# Redesigning a minibinder for a Heyndrickxia Rpn family protein

The target is an Rpn family recombination-promoting nuclease/putative transposase from Heyndrickxia.

Target sequence: MNEQEVLDAIKEWENLSANRENKVLYEARLKFLRDQLANIRGEREEGLKEGIQKGIEEGRQKGIEEGVQIAIKKMLSKGTAPETIADMLDYPLEEIKKIQREIERGH

Starting minibinder: SGLEREARRKIREFIRLAKQASRALIRGDIKRGKELLAEIIKVYEELEELREYVTEEEMDALEIAIELLKYLIRFNERYEELAAQ

Co-folded model of the target and the binder:
Amino acid sequence: MNEQEVLDAIKEWENLSANRENKVLYEARLKFLRDQLANIRGEREEGLKEGIQKGIEEGRQKGIEEGVQIAIKKMLSKGTAPETIADMLDYPLEEIKKIQREIERGH
Amino acid sequence: SGLEREARRKIREFIRLAKQASRALIRGDIKRGKELLAEIIKVYEELEELREYVTEEEMDALEIAIELLKYLIRFNERYEELAAQ
């Protein structure tokens, strides 16, 4: 049951008039629905928090990789040896050589 | 010459420090990255005094490495700020 369905059920339940016996039953059922809503909202908050944290870390890693790629290309264009770039930036030599080949093909 | 040998030693020191700084900043260790960058800049300034013994390609590589490390610091600072919100 999604949040809107629970909210709709709460509204419908509150609109019903009840005698004393029906009122006790309605209030017990209303408490049950409100407890379900609190659980749904708690799970949503945890899911959102986790998703934001994951997105922040992924963005950081992507930005690091993009920055490193720019530096590699710039060093290659200035004549720096791939082996020196790999050592200085702690980056795999074969990936630098792949980038070098891609640059040479594009010209 | 003694100065030529000194320039080669300082280039090796720069590369060693840059590798450590790159590793630190990839894992998000901003404090360690900044400490290493300060040492790297000192070595770079000493190499400028020995420029007769350093090629243009080598000086360009050192400068680009410093630019990258500054860039990585700013990125890590931004994402640390976002994570605190």

All structures and binding effects here are model predictions, so experiments might show something different.

## Round 1: S22V

Is the binder's S22V variant predicted to bind more strongly?

Prediction: Yes, much more strongly.

Position 22, on binder helix 1, rests against target L89 before and after the swap. Valine probably suits that greasy leucine better than serine's polar hydroxyl does, outweighing a loosened contact between binder A65 and target M88. This variant becomes the parent, the design that new swaps build on.

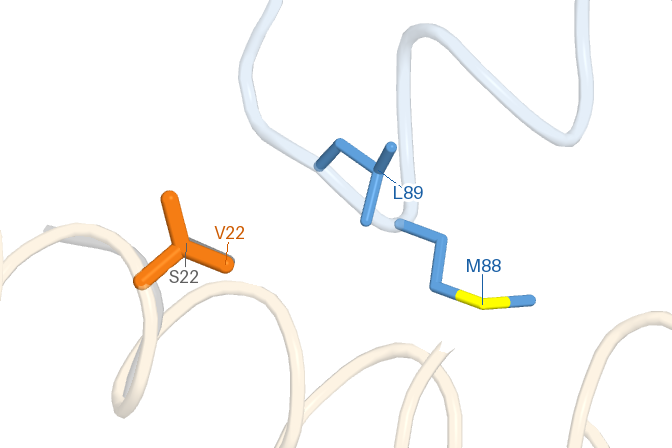
S22V beside target M88 and L89, with the old side chain gray, the new one orange and target residues blue. Each close-up shows one of several predicted models, with close polar atoms joined by dashes; the text counts only contacts that most of the models share.

## Round 2: L68V

Does L68V favor binding or disfavor it?

Prediction: It strongly disfavors it.

L68, on binder helix 3, nestles among target G67, V68, A71 and L89. With valine, no reliable bound arrangement emerges. Valine is still nonpolar but probably too short to fill this space. The parent stays.

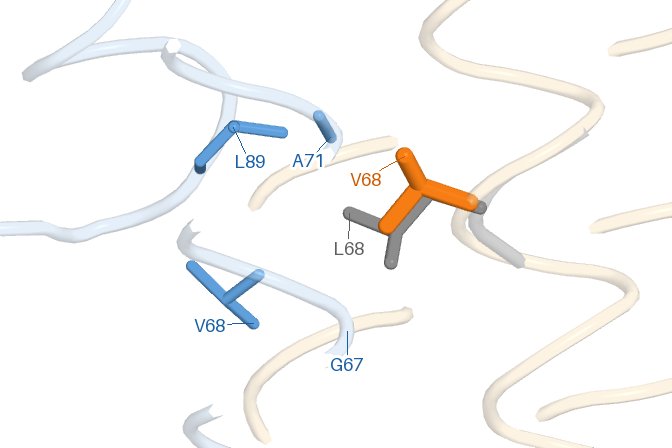
L68V overlaid on the parent's pose, near target G67, V68, A71 and L89.

## Round 3: N76W/Y79V/A83D

N76W/Y79V/A83D: good idea or bad idea for binding?

Prediction: Bad idea; modelled binding drops sharply.

Near the end of helix 3, N76 hydrogen-bonds to target R60, Y79 lies across target I56, G59 and R60, and A83 grazes target Q53 and I56. The variant cannot be placed confidently and is dropped. Losing the hydrogen bond or the tyrosine's broad surface could be responsible.

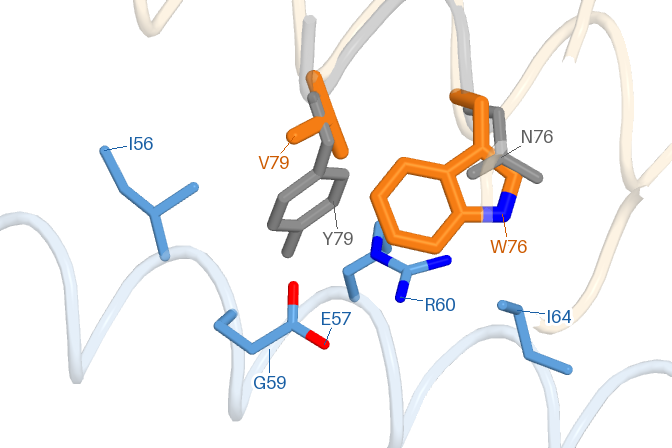
Y79V and N76W overlaid on the parent's pose, near target I56, G59 and R60.

## Round 4: V22I/E57S/I64F

Is V22I/E57S/I64F anything to worry about?

Prediction: Yes, binding is expected to worsen greatly.

In the parent, V22 meets target L89, E57 brushes target K78 and T80, and I64 sits against target A71, K74 and M75. The larger isoleucine or phenylalanine may crowd the interface, but without a convincing complex the cause stays open. The parent stands.

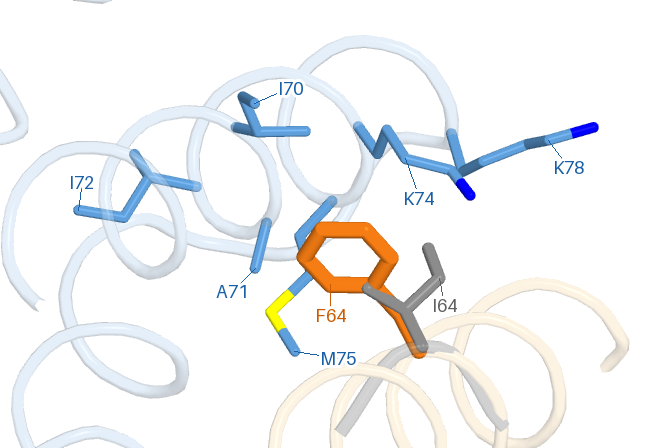
I64F overlaid on the parent's pose, near target A71, K74 and M75.

## Round 5: R27D/A65W

How would binding shift with R27D/A65W?

Prediction: It would likely weaken a great deal.

Binder R27 only skims target R60, as A65 does target M75 and M88. Aspartate might complement the target arginine, while tryptophan may be too bulky for alanine's spot. The pair yields no dependable pose and is discarded.

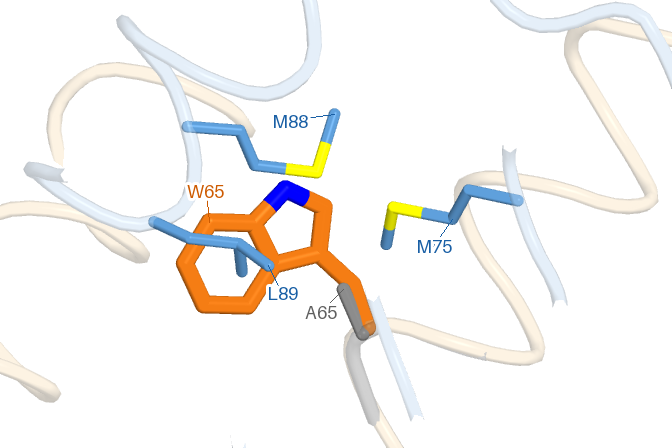
A65W overlaid on the parent's pose, near target M75, M88 and L89.

## Round 6: A65L

Is the A65L variant predicted to bind more strongly?

Prediction: No, much more weakly.

Leucine looks like a good chemical match for target M75 and M88, yet this swap alone leaves the binder's placement uncertain. The gap probably has room only for something small, which would also fit the tryptophan result. Alanine stays.

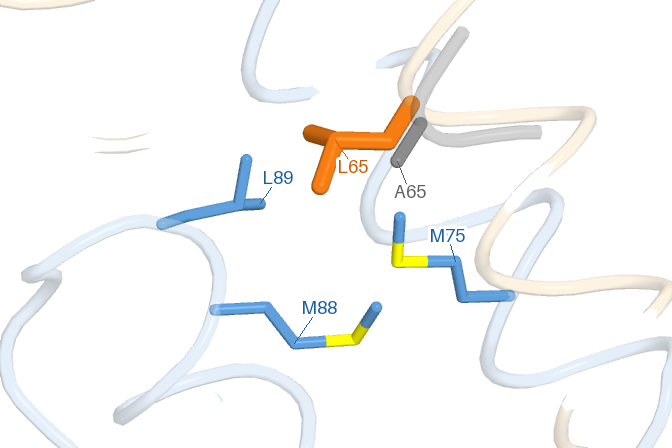
A65L beside target M75, M88 and L89.

## Round 7: K19A/D60Q/L68Q

Does K19A/D60Q/L68Q help binding or hinder it?

Prediction: It hinders it severely.

Binder K19 forms a salt bridge with target D87, touches target D90 and pairs backbone to backbone with target M88. Binder D60 leans on target K78. Alanine removes K19's charge, and Q68 brings a polar amide to a nonpolar patch; either could explain why no clear pose appears. Nothing is kept.

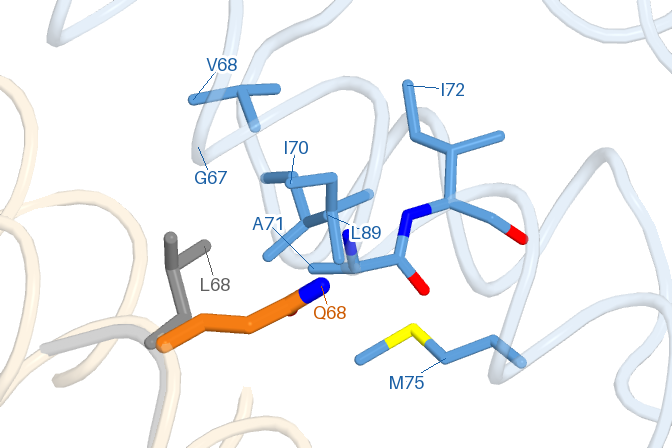
L68Q overlaid on the parent's pose, near target G67, V68, A71 and L89.

## Round 8: L68Y

Is L68Y a good or bad move for binding?

Prediction: A bad one; computed affinity falls.

Tyrosine keeps leucine's contacts with target G67, V68, A71 and L89, and binder F14 and A65 now press on target M88. The contacts alone don't explain the decline, though a flat ring with a hydroxyl may fit less comfortably. Leucine remains.

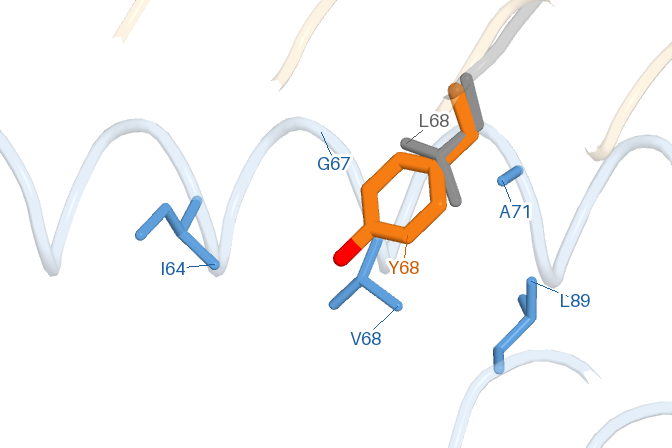
L68Y among target G67, V68, A71 and L89.

## Round 9: I15A/R27H/L68M

Should I15A/R27H/L68M concern us?

Prediction: Yes, binding should be far weaker.

On helix 1, I15 covers target D87 and M88, while R27 hardly reaches target R60. Alanine would give up nonpolar surface, and methionine would reshape the packing at binder position 68. With no trustworthy complex, neither explanation is certain. The parent is unchanged.

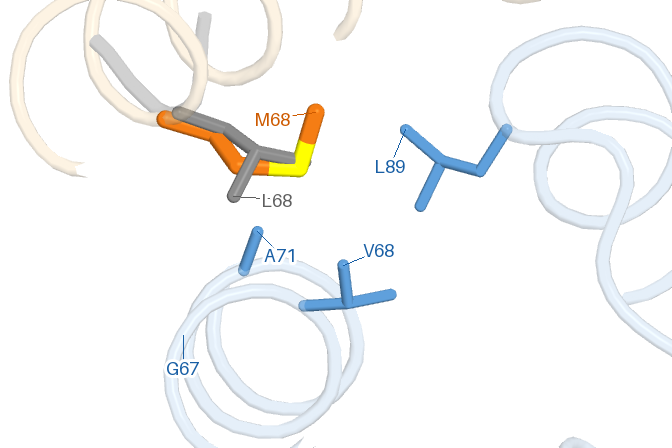
L68M among target G67, V68, A71 and L89.

## Round 10: I26E/D60Y

What would I26E/D60Y do to binding?

Prediction: It would probably weaken it sharply.

Binder I26 hydrogen-bonds through its backbone to target R60, and D60 touches target K78. Tyrosine removes a negative charge beside that lysine, while glutamate puts one near nonpolar target I64. Either may be costly. The variant has no reliable placement and is set aside.

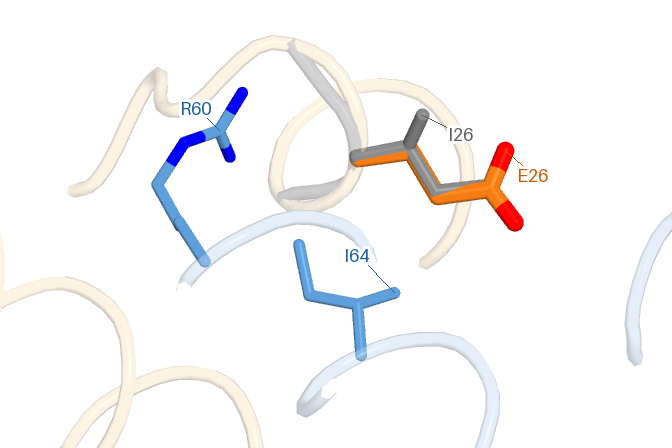
I26E overlaid on the parent's pose, near target R60 and I64.

## Round 11: I26D/Y79H/A83L

Is I26D/Y79H/A83L predicted to tighten binding?

Prediction: No, binding appears much weaker.

Binder position 26 again turns acidic, histidine offers a smaller ring to target I56, G59 and R60, and leucine enlarges the peripheral A83. Misplaced charge or reduced coverage could matter, but the complex is too uncertain to tell. The parent carries on.

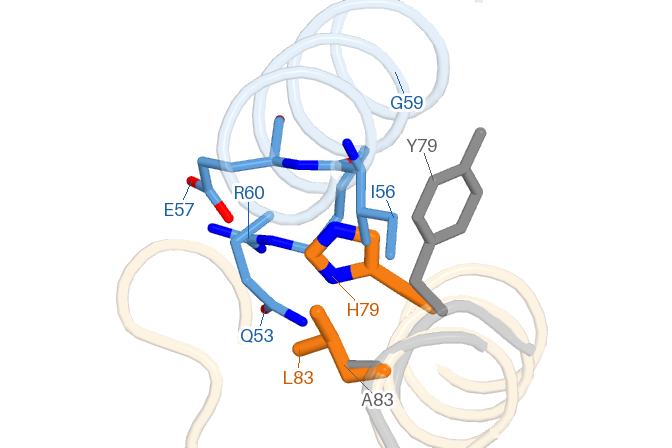
Y79H and A83L overlaid on the parent's pose, near target Q53, I56, G59 and R60.

## Round 12: D60Q/Y71H/Y79M

Does D60Q/Y71H/Y79M favor binding or disfavor it?

Prediction: It disfavors it.

Q60 still touches target K78, but H71 loses tyrosine's hydrogen bond to the target G63 backbone and its packing against target G67. M79 keeps target I56 and R60 while losing G59. Glycines leave the target backbone exposed, so broad tyrosine rings probably suit this stretch. Binder F75 gains target I64, but the variant is not kept.

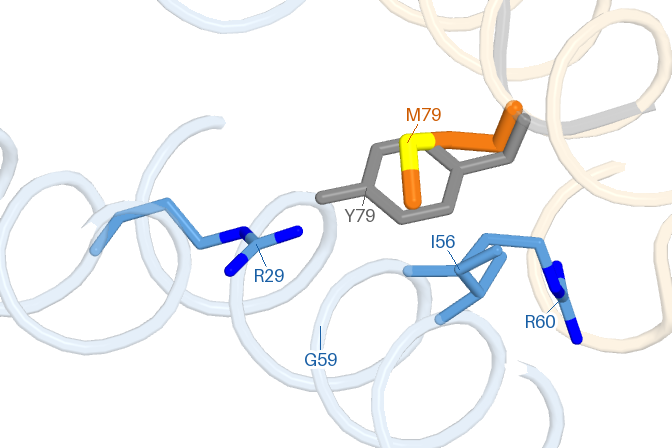
Y79M near target I56, G59 and R60, with the parent overlaid on the new pose.

## Round 13: I26T/F75L

I26T/F75L: good idea or bad idea for binding?

Prediction: Good idea; modelled affinity rises.

T26 retains the backbone hydrogen bond to target R60. Where F75 met target R60 and G63, L75 meets target G63 and I64, and binder Y79 gains a hydrogen bond to the target G59 backbone. Leucine may let the helices settle together better, though either swap could contribute. Both enter the parent.

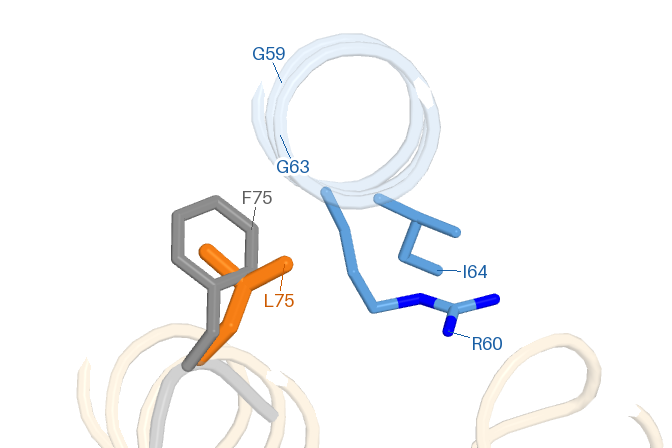
F75L beside target G59, R60, G63 and I64.

## Round 14: I40T/E57S/L62F

Is I40T/E57S/L62F anything to worry about?

Prediction: No, it should enhance binding.

Binder E57 rested on target G79 and T80; the shorter serine hydrogen-bonds to the backbone of target K78 and T80. F62 lies against target M88, which leucine scarcely reached. Both changes plausibly help, although they are not tested apart. T40, on helix 2, has no lasting target contact, just like I40. All three swaps carry forward.

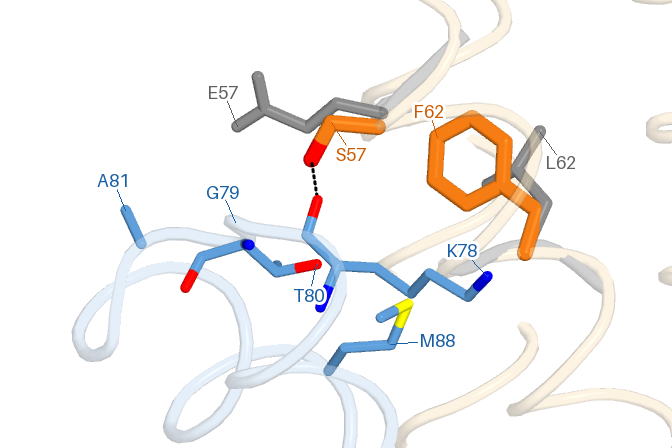
E57S and L62F near target K78, G79, T80 and M88.

## Round 15: R23A/I64K

How would binding shift with R23A/I64K?

Prediction: It would likely weaken greatly.

A23 loses arginine's salt bridge and packing with target D90. Binder K64 still touches target K74 and M75 but lets go of A71, and its positive charge may repel that target lysine. Both swaps plausibly spoil the charge match, and neither is kept.

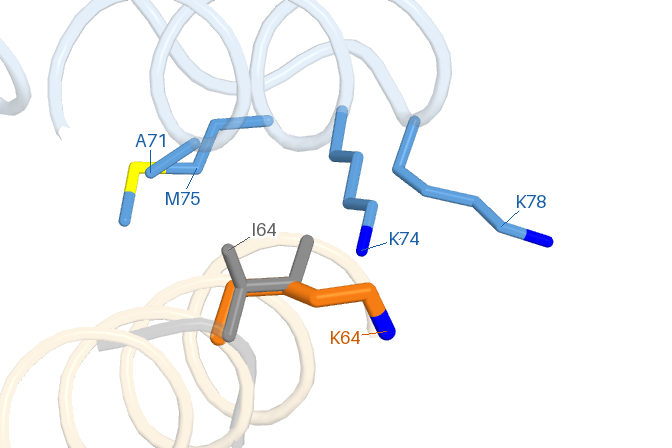
I64K beside target A71, K74, M75 and K78.

## Round 16: A18Y/K19W/F62N

Is A18Y/K19W/F62N predicted to bind more strongly?

Prediction: No, far more weakly.

All three binder positions border target M88, A18 only lightly. The swaps add bulky rings to helix 1, remove the charge paired with target D87 and turn a nonpolar contact polar. Any of these might explain the lack of a convincing pose. The parent holds.

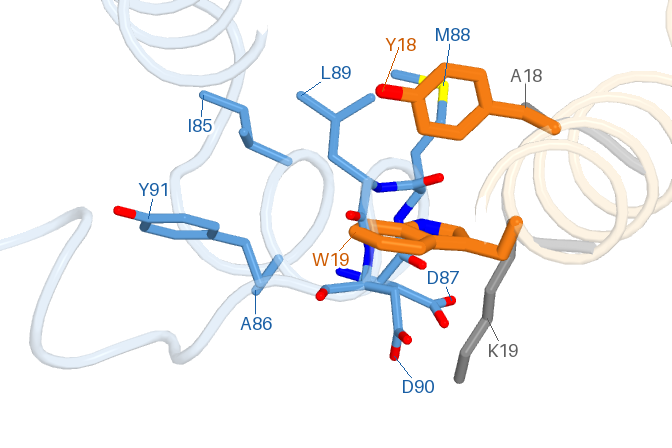
K19W and A18Y overlaid on the parent's pose, near target D87, M88, L89 and D90.

## Round 17: V22R/S57P/L75I

Does V22R/S57P/L75I help binding or hinder it?

Prediction: It hinders it.

R22 hydrogen-bonds to the target L89 backbone in place of valine's packing, and binder L68 loses that leucine too. P57 has no hydroxyl and bonds only to target T80, through its own backbone. I75 merely grazes target R60, G63 and I64. Looser packing probably outweighs gains elsewhere, such as binder A61 meeting target M75. The parent stays.

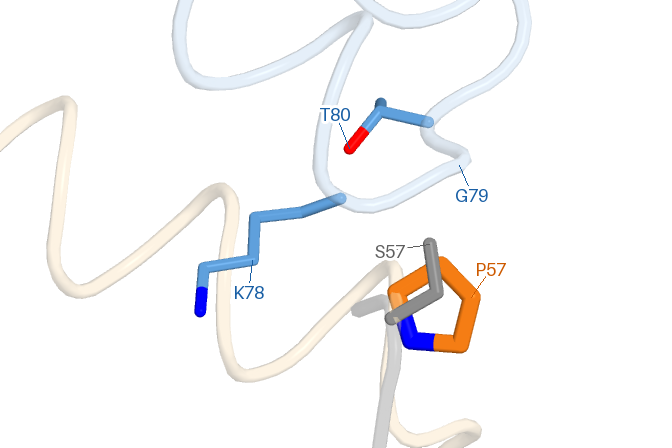
S57P beside target K78, G79 and T80.

## Round 18: V22A/L68M

Is V22A/L68M a good or bad move for binding?

Prediction: A bad one; expected affinity falls steeply.

A22 hardly reaches target L89, while M68 keeps target V68, A71 and L89 but loses G67. Both swaps seem to thin the nonpolar center of the interface, and both are dropped.

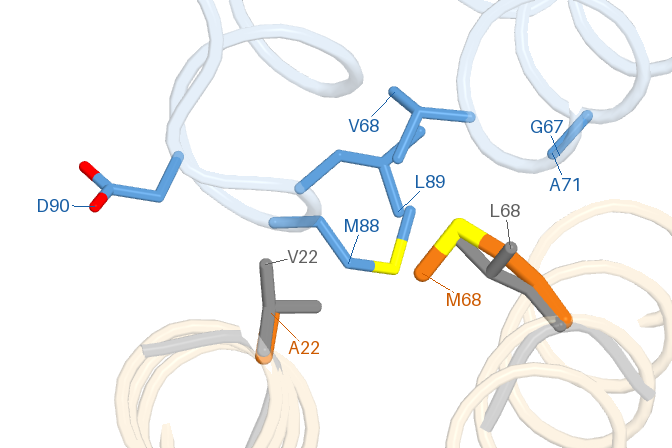
L68M and V22A near target G67, V68, A71 and L89.

## The resulting design

The best design comes from round 14 and carries S22V/I26T/I40T/E57S/L62F/F75L. It is predicted to bind far better than the starting binder, with a confidently modelled interface.

Final sequence: SGLEREARRKIREFIRLAKQAVRALTRGDIKRGKELLAETIKVYEELEELREYVTESEMDAFEIAIELLKYLIRLNERYEELAAQ

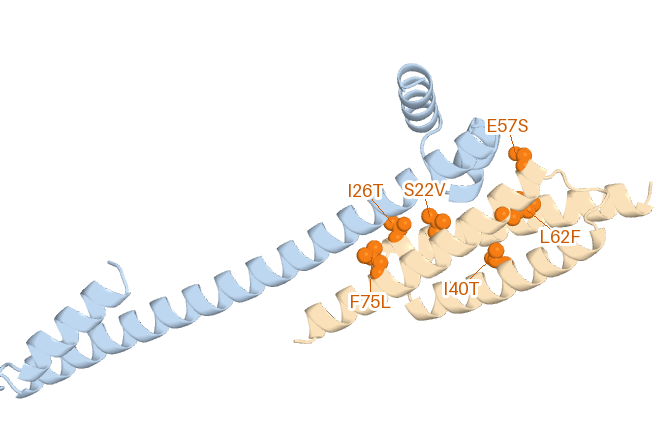
The final complex, with the target pale blue, the binder pale orange and side chains that differ from the start as orange spheres.

## What this target wants

The predictions favor a closely fitted nonpolar center on binder helices 1 and 3. Single swaps give the clearest evidence: valine at 22 against target L89, leucine at 68 and a small alanine at 65. Combined swaps suggest keeping binder I15 and F62 against target M88, and binder I64 against target A71 and M75.

Around that center, also on combined evidence, the predictions favor positive K19 and R23 facing target D87 and D90, and a small hydrogen-bonding S57 by the loop at target T80. Binder Y71, L75 and Y79 cover the target's glycine-rich helix, while N76 and the backbone of T26 engage target R60.

The predictions argue against bulk at binder position 65 and against shortening or enlarging L68. Less certainly, they disfavor charge at 22 or 64, acids at 26, and giving up the salt bridges or interface tyrosines.